# Mutations in a nanobody designed against a Pseudomonas DUF6916 protein

The target was a DUF6916 domain-containing protein from Pseudomonas, possibly one domain of it: MLDQITGEHFRQLLGTSRPLYLSDGSEIPVVIVSVVDKPNARMSATGRMPFGVELSSPAQTTFIDGPCAIELPELGRIEGIVVSRTPELGRDASHTYFDITVN

The starting binder was a 119-residue nanobody: QVQLQESGGGLVQAGGSLRLSCAASGYTSSLVFIGWYRQAPGKEREFVAAILSNGRPFYADSVKGRFTISRDNAKNTVYLQMNSLKPEDTAVYYCAADRFESGKLSTYWGQGTQVTVSS

Computed backbone of the complex, before any changes:
């Protein structure tokens, strides 16, 4: 299933909110804020287009990184997606931010 | 261009209840979260509860089971029912909303309403 996901599965969800299921069994609400293709990270001409996803959450969490689950269109619940916390970098300090990188 | 107006704060004894309201106006069609934060003196603002795009509520662990968030879409109003209040719940409560448009997430804040829980 992880090899079936594409940037378009996330692009369809831009500006919507949904649960992100964390590895400790808890969940936080996230918004898919951006989806960016990464052609310079492509390892094979026939492989998947690598992409990054930025998430924002209104909730505070101690989660730093790890495998998470998220519901995606057509694919249902996808498990094992590595999500990493990123610095706020001048954005709203009351939110938390995360990155997903898919190669 | 989203305005948020809180009401319903006040003084209450521990164990009591309050109901906060947040009326939203302006360009509300693109809201992806609407909910509540709180800030006690000398502490950072913390998330309390929010409603997702699909109406699903989320709560901070410290209020789960005691607080209930709900929305009246016809009135563009979000409510926070606060039961079993504790002195630790004393704070200014802010309504907040996230709006997503043209690839950008923007957060709008109300002016806050004071909740004081006496022991």
């Amino acid at each position: 299933m992880l090899d079936q996901i594409t940037g378009e599965h996330f692009r369809q969800l831009l500006g919507t909110s949904r649960p992100l299921y964390l590895s400790d069994g808890s969940e936080i609400p996230v918004v898919i804020v951006s989806v960016v293709d990464k052609p310079n990270a492509r390892m094979s001409a026939t492989g998947r287009m690598p992409f990054g996803v930025e998430l924002s959450s209104p909730a505070q969490t101690t989660f730093i990184d790890g495998p998470c689950a998220i519901e995606l269109p057509e694919l249902g619940r996808i498990e094992g997606i590595v999500v990493s916390r990123t610095p706020e970098l001048g954005r709203d300090a009351s939110h938390t931010y995360f990155d997903i990188t898919v190669n | 261009q989203v305005q948020l107006q809180e009401s319903g704060g006040g003084l209450v004894q521990a164990g009591g209840s309050l109901r906060l309201s947040c009326a939203a106006s302006g360009y509300t069609s693109s809201l992806v979260f609407i909910g509540w934060y709180r800030q006690a003196p000398g502490k950072e603002r913390e998330f309390v509860a929010a409603i997702l795009s699909n109406g699903r509520p989320f709560y901070a662990d410290s209020v789960k089971g005691r607080f209930t968030i709900s929305r009246d879409n016809a009135k563009n109003t979000v409510y926070l029912q606060m039961n079993s209040l504790k002195p630790e719940d004393t704070a200014v409560y802010y309504c907040a909303a996230d709006r997503f448009e043209s690839g950008k997430l923007s957060t709008y804040w109300g002016q806050g309403t004071q909740v004081t829980v006496s022991s």

Numbering runs sequentially along each chain, not by an antibody scheme. Every structure and effect described here was computed rather than measured.

The site lay across several target strands and their neighbouring loops. The binder's CDR1 and CDR2 covered target Ser17 to Pro19 and Glu27 to Val31. Its CDR3 reached target Leu14, Gly15, Val33 and His95, while its framework met the target loops carrying Pro58 and Ser94. Each candidate was made from, and compared with, the best design so far, called the baseline.

## 1. L105H

Binder Leu105, in CDR3, only grazed target Val31, Val33 and Ser56. Computed against the baseline, L105H was negative for binding and was dropped. The histidine rested on target Val33, where a polar ring was probably a poorer partner than leucine.

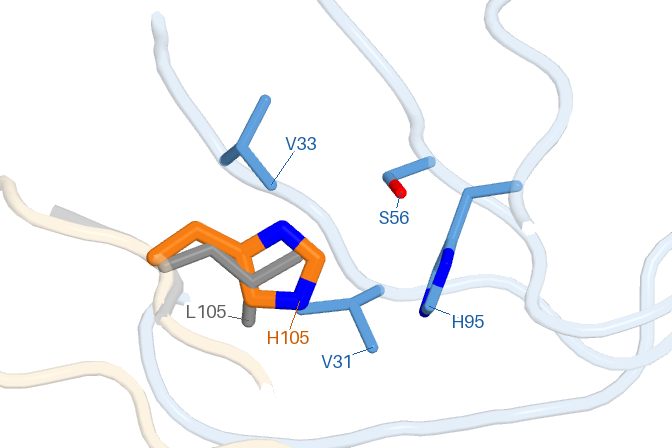
L105H beside target Val31, Val33, Ser56 and His95, with the old side chain gray, the new one orange and target residues blue. Throughout, dashed lines are the polar contacts of just the one model drawn; the text follows the consensus of the predictions, so the two can differ.

## 2. T107I

Thr107, also in CDR3, lay against target His95. The predicted grip of the T107I variant tightened, and it became the baseline. Isoleucine touched both target Asp92 and His95, and binder Tyr37 gained a hydrogen bond to that histidine. The larger side chain may have seated this loop better.

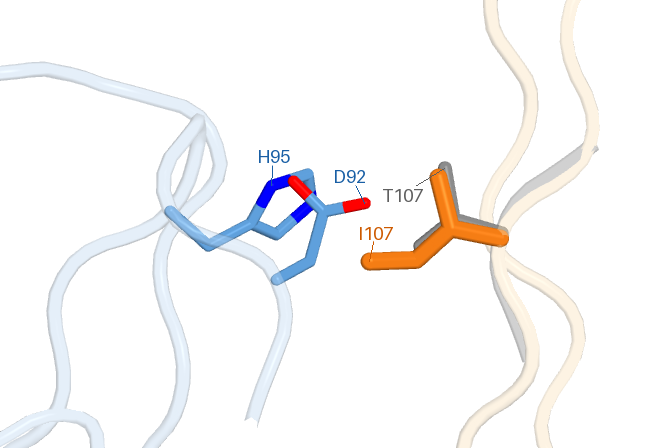
T107I with target Asp92 and His95.

## 3. F58L

Phe58 in CDR2 spread across target Pro19, Glu27, Ile28 and Pro29. Under F58L, modelled binding was far worse, so phenylalanine stayed. Leucine missed target Pro19, the binder shifted, and its Tyr37 lost hydrogen bonds to target Pro58 and His95. Aromatic rings stack well on prolines, and this one may have helped set the binder's orientation.

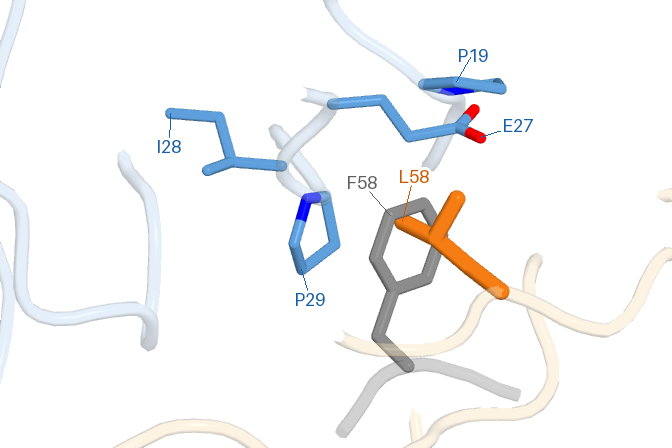
F58L with target Pro19, Glu27, Ile28 and Pro29.

## 4. L52D and G103A

Leu52 in CDR2 nestled against target Ser17, Arg18 and Pro29, while Gly103 in CDR3 brushed target Val33. Per the model, binding moved sharply downward, and neither mutation was kept. The binder could not be placed reliably. Burying a carboxylate in leucine's place is a plausible cause, although the alanine may have contributed.

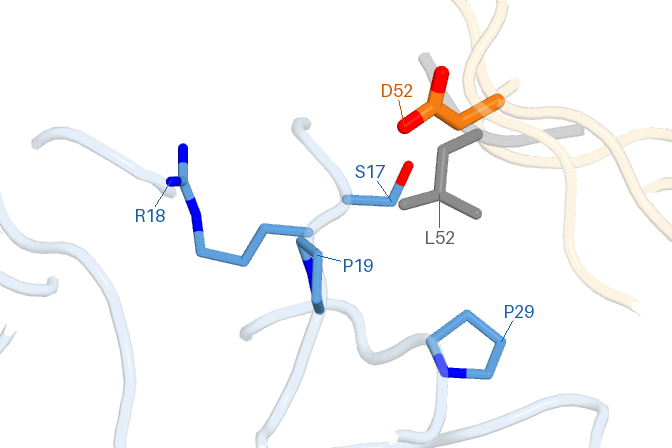
L52D laid onto the earlier pose, near target Ser17, Arg18, Pro19 and Pro29.

## 5. F33M and F100Y

Phe33 in CDR1 contacted target Ser17, Pro29, Val30, Val31 and Pro58, and Phe100 in CDR3 covered target Leu14, Gly15 and Val33. Predicted affinity turned out higher, and both mutations joined the baseline.

Methionine touched just the two prolines, while tyrosine added a hydrogen bond to the backbone of target Val33. Binder Arg45 gained a backbone hydrogen bond to target Gln60, though binder Ser53 lost bonds to target Ser17. The new hydroxyl is an attractive explanation, but neither mutation was tested alone.

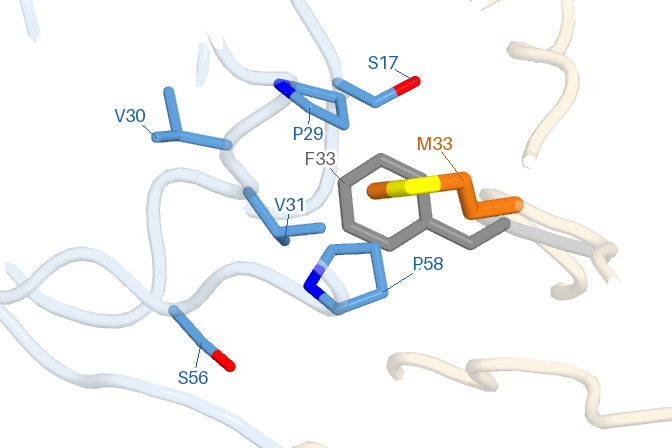
F33M among target Ser17, Pro29, Val30, Val31 and Pro58.

## 6. S53Q

Ser53 in CDR2 now made only glancing contact with target Ser17. S53Q was expected to leave the nanobody about as able to bind, and the baseline stood. Glutamine hydrogen-bonded to target Ser17 through its own backbone, so the longer side chain apparently added little.

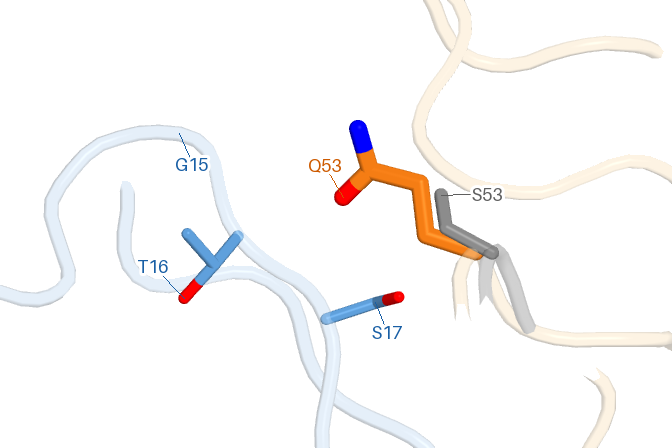
S53Q beside target Gly15, Thr16 and Ser17.

## 7. L52Q

In this baseline, binder Leu52 leaned on target Ser17 and Arg18. The computed effect of L52Q on binding was strongly negative, and leucine was retained. No dependable binding position emerged. Glutamine is uncharged and of broadly similar size, which suggests that polarity alone was costly here.

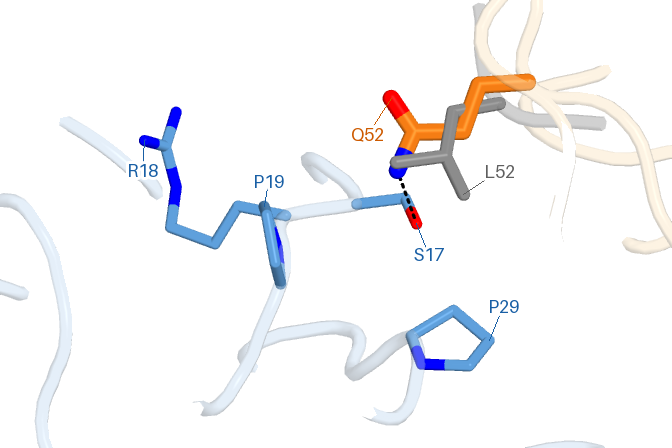
L52Q with target Ser17, Arg18, Pro19 and Pro29.

## 8. V32Y, L52Y and Y100W

Val32 in CDR1 touched target Val31 and made a backbone hydrogen bond to target Ser17. Binder Leu52 met target Ser17 and Arg18, and binder Tyr100 met target Gly15 and Val33. The modelled grip loosened greatly, and the candidate was discarded. It had no convincing placement. Three enlarged side chains may have crowded the interface, but their effects could not be separated.

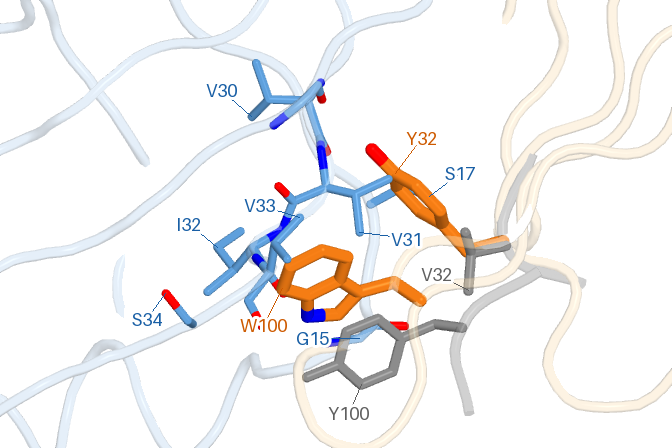
V32Y and Y100W laid onto the earlier pose, near target Gly15, Ser17, Val31 and Val33.

## 9. I107T

Binder Ile107 sat against target Asp92 and His95. Under the reversion I107T, predicted binding was essentially unaffected, so isoleucine remained. Threonine kept both contacts, although binder Tyr37 lost its hydrogen bond to target His95. Isoleucine's earlier advantage seemed to depend on the surrounding sequence.

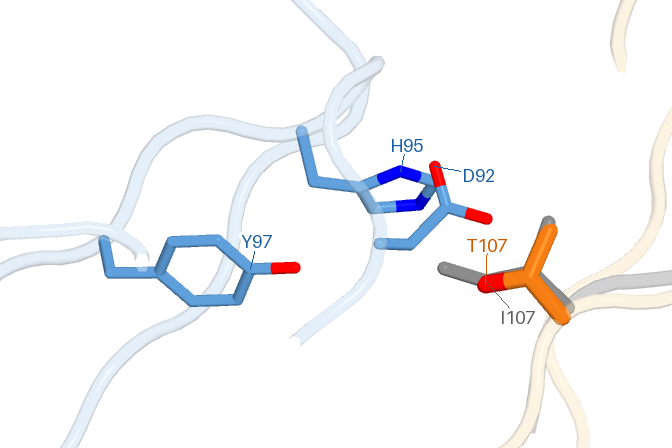
I107T with target Asp92, His95 and Tyr97.

## 10. M33V and S53Q

Binder Met33 bridged target Pro29 and Pro58, while binder Ser53 skimmed target Ser17. Modelled binding fell steeply, and the pair was set aside. The complex was too uncertain to read contacts from. Since S53Q alone had been neutral, the shorter, branched valine was the likelier problem in this background.

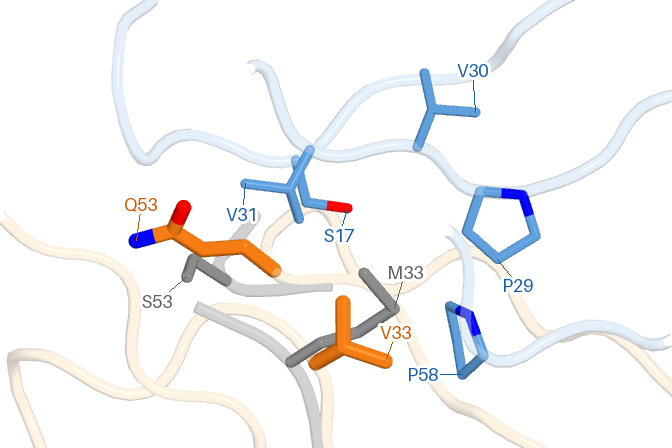
M33V and S53Q near target Ser17, Pro29, Val31 and Pro58.

## 11. F58P

Binder Phe58 still covered target Pro19 and Glu27 to Pro29. Predicted affinity following F58P was about unchanged, and the baseline held.

The new proline touched target Glu27 and Pro29. Binder Met33 and Phe47 gained packing, while binder Tyr37 lost hydrogen bonds to the target backbone. These changes may have cancelled out, though they do not fully explain why proline was tolerated when leucine was not.

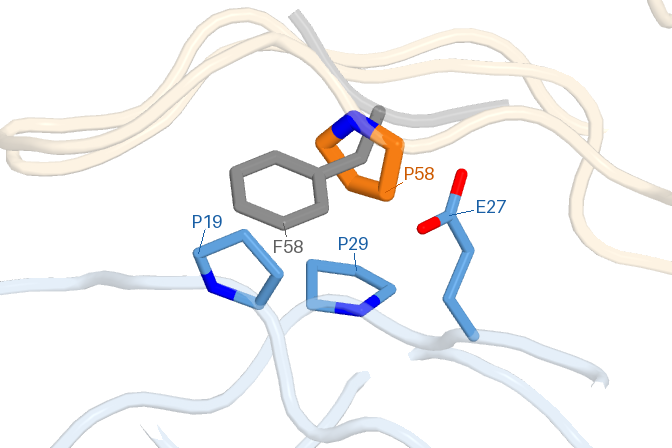
F58P with target Pro19, Glu27 and Pro29, the old binder laid onto the new pose.

## 12. M33V, S53Q and I107T

Binder Met33 lay on target Pro29 and Pro58, binder Ser53 grazed target Ser17, and binder Ile107 met target Asp92 and His95. Together, the mutations were predicted to leave the nanobody better able to bind, and all three entered the baseline.

Valine kept only target Pro58, glutamine brushed target Gly15 to Ser17, and threonine held both of isoleucine's partners. Binder Leu52 regained target Pro29. Only I107T separated this candidate from candidate 10, yet alone it had been neutral. The positions therefore appeared coupled, in a way the contacts do not explain.

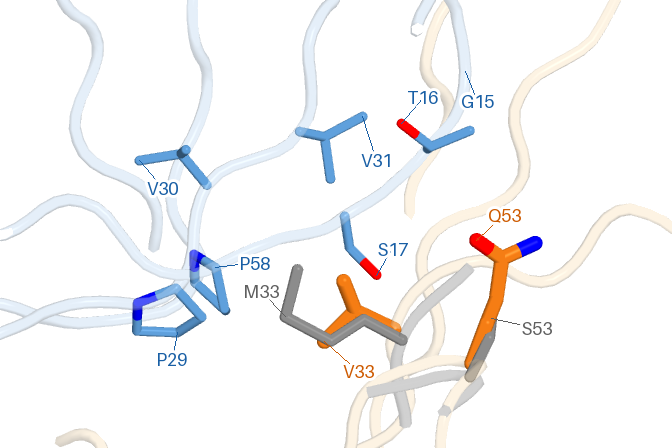
M33V and S53Q with target Gly15 to Ser17, Pro29 to Val31, and Pro58.

## 13. L105D

Binder Leu105 now rested on target Val33. L105D was computed to be negative for binding and was not kept. Aspartate hydrogen-bonded to target Ser56, but binder Tyr100 lost its bond to target Val33, and binder Thr107 and Trp109 lost contact with target Asp92. As with histidine, a polar group seemed a poor exchange for leucine beside a valine.

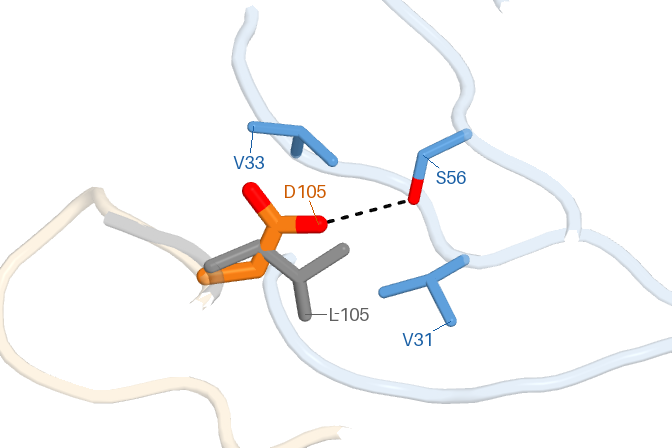
L105D beside target Val31, Val33 and Ser56.

## 14. Q53I and D98E

Binder Gln53 lightly touched target Gly15 to Ser17, while Asp98 in CDR3 packed against and hydrogen-bonded to target His95. The predicted grip loosened severely, and both mutations were rejected. The binder found no well-defined position. Glutamate's extra methylene may have spoiled the bond to histidine, but the isoleucine could also have been responsible.

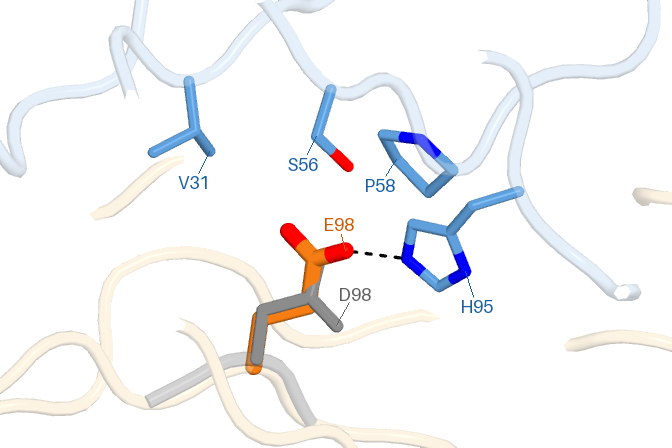
D98E with target Val31, Ser56, Pro58 and His95.

## 15. L52S and G103Y

Binder Leu52 contacted target Ser17, Arg18 and Pro29, and binder Gly103 just reached target Val33. With both replaced, modelled binding was far worse, and the baseline stayed. Serine scarcely met target Ser17, and tyrosine only grazed target Leu14. Binder Arg56 also lost its hydrogen bond to target Tyr21. Serine probably left leucine's space underfilled, though the tyrosine's share is unknown.

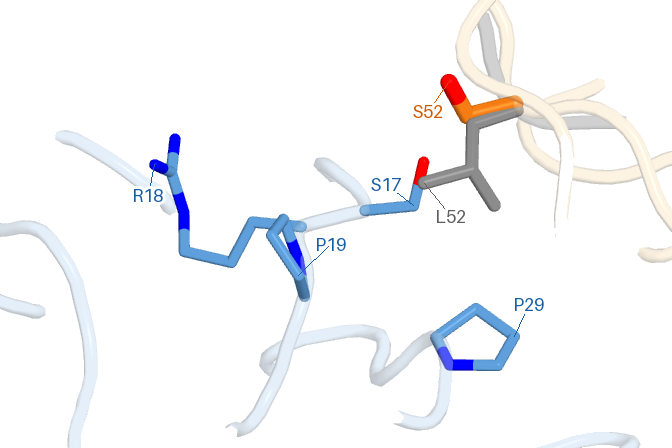
L52S near target Ser17, Arg18, Pro19 and Pro29.

## 16. V32I, Q53D and Y100W

Binder Val32 engaged target Ser17 and Val31, binder Gln53 skimmed target Gly15 to Ser17, and binder Tyr100 covered target Leu14, Gly15 and Val33. Per the model, binding dropped a long way, and none was carried forward.

All three positions had changed partners: isoleucine met target Pro29 and Pro58, aspartate bonded to target His95, and tryptophan lay on target Glu27 to Pro29. Added bulk at binder positions 32 and 100 may have disfavored the previous arrangement.

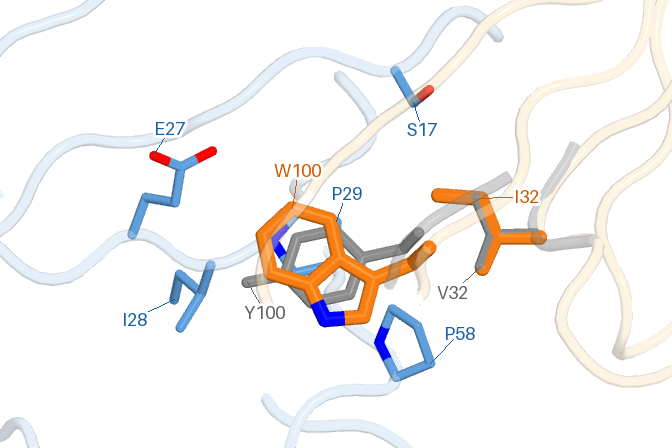
Y100W and V32I with target Ser17, Glu27 to Pro29, and Pro58, the old binder laid onto the new pose.

## 17. L52F

Binder Leu52 occupied the space beside target Ser17, Arg18 and Pro29. Predicted affinity following L52F turned out much lower, so leucine stayed. The binder moved, placing phenylalanine on target Ile64 and Arg85 to Pro87, outside the original site. Hydrophobicity was apparently not enough, and the ring was probably too large.

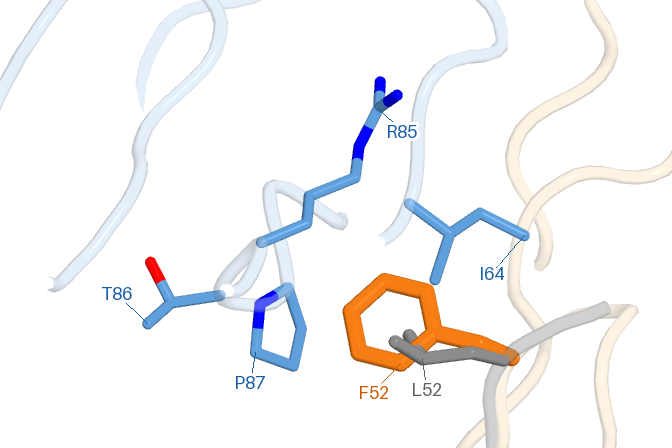
L52F with target Ile64, Arg85, Thr86 and Pro87, the old binder laid onto the new pose.

## 18. L52T and R56T

Binder Leu52 had the same three partners. Nearby in CDR2, Arg56 lay on target Pro19, hydrogen-bonded to target Tyr21 and formed a salt bridge with target Glu27. The pair was expected to leave the nanobody less able to bind, and was dropped. Binder Thr52 retained only target Ser17, and binder Thr56 made no lasting contact. Lost packing and lost charge pairing could both have mattered.

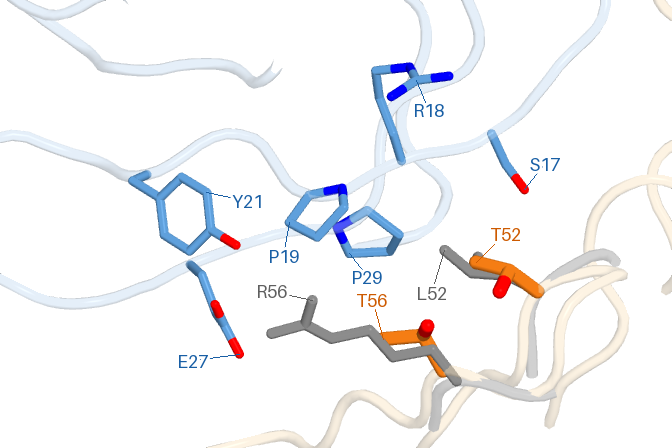
L52T and R56T with target Ser17 to Pro19, Tyr21, Glu27 and Pro29.

## 19. Q53D

Binder Gln53 sat loosely beside target Gly15 to Ser17. Computed against the baseline, Q53D was roughly flat for binding, and glutamine remained. Aspartate merely brushed target Ser17. Binder Tyr37 lost a hydrogen bond to target Ser94, and binder Leu52 slipped off target Pro29, at no evident cost. This suggests that Q53D alone did not account for candidate 16.

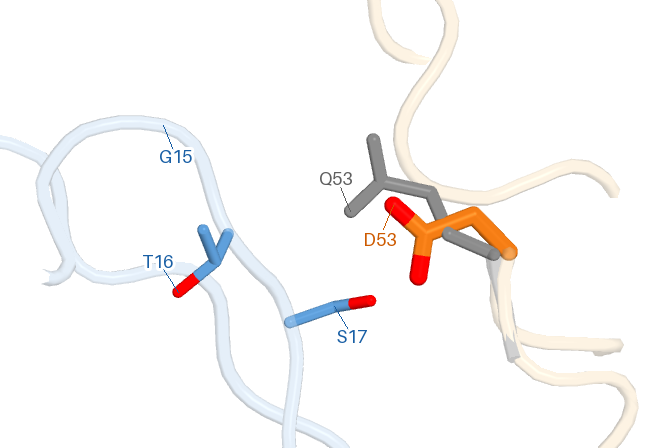
Q53D beside target Gly15, Thr16 and Ser17.

## The best design and what the target wants

Candidate 12 ranked highest: QVQLQESGGGLVQAGGSLRLSCAASGYTSSLVVIGWYRQAPGKEREFVAAILQNGRPFYADSVKGRFTISRDNAKNTVYLQMNSLKPEDTAVYYCAADRYESGKLSTYWGQGTQVTVSS

It differed from the start by F33V, S53Q and F100Y. Its predicted binding was far better than the start's, and its interface was modelled with confidence.

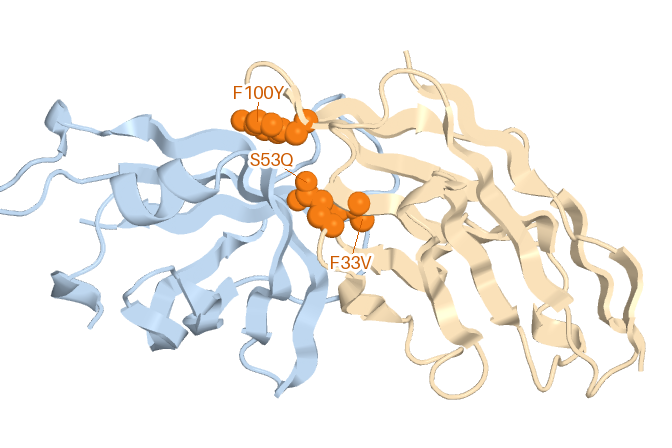
The final complex, with the target pale blue, the binder pale orange and side chains that differ from the start as orange spheres.

Above all, the predictions favored leucine at binder position 52, against target Ser17, Arg18 and Pro29. Every candidate with a charged, polar or aromatic replacement fared worse, although only glutamine and phenylalanine were tested alone. Nearby, the favored binder kept Arg56 paired with target Glu27, and Phe58 across target Pro19 and Pro29. Proline could stand in for that ring, but leucine could not.

In CDR3, the predictions favored nonpolar Leu105 beside target Val33. They also favored designs with binder Tyr100 bonded to the target backbone and binder Asp98 bonded to target His95, though neither was varied alone. Framework Tyr37, Arg45, Phe47 and Trp109 held the target loops but were never mutated.

Binder position 53 accepted several polar side chains, whereas positions 33 and 107 were best chosen together: in the Gln53 background, Val33 was favored with Thr107 but not with Ile107. The changes to avoid, on these predictions, were polarity at binder positions 52 and 105, a ring at 52, and combinations that enlarged both 32 and 100.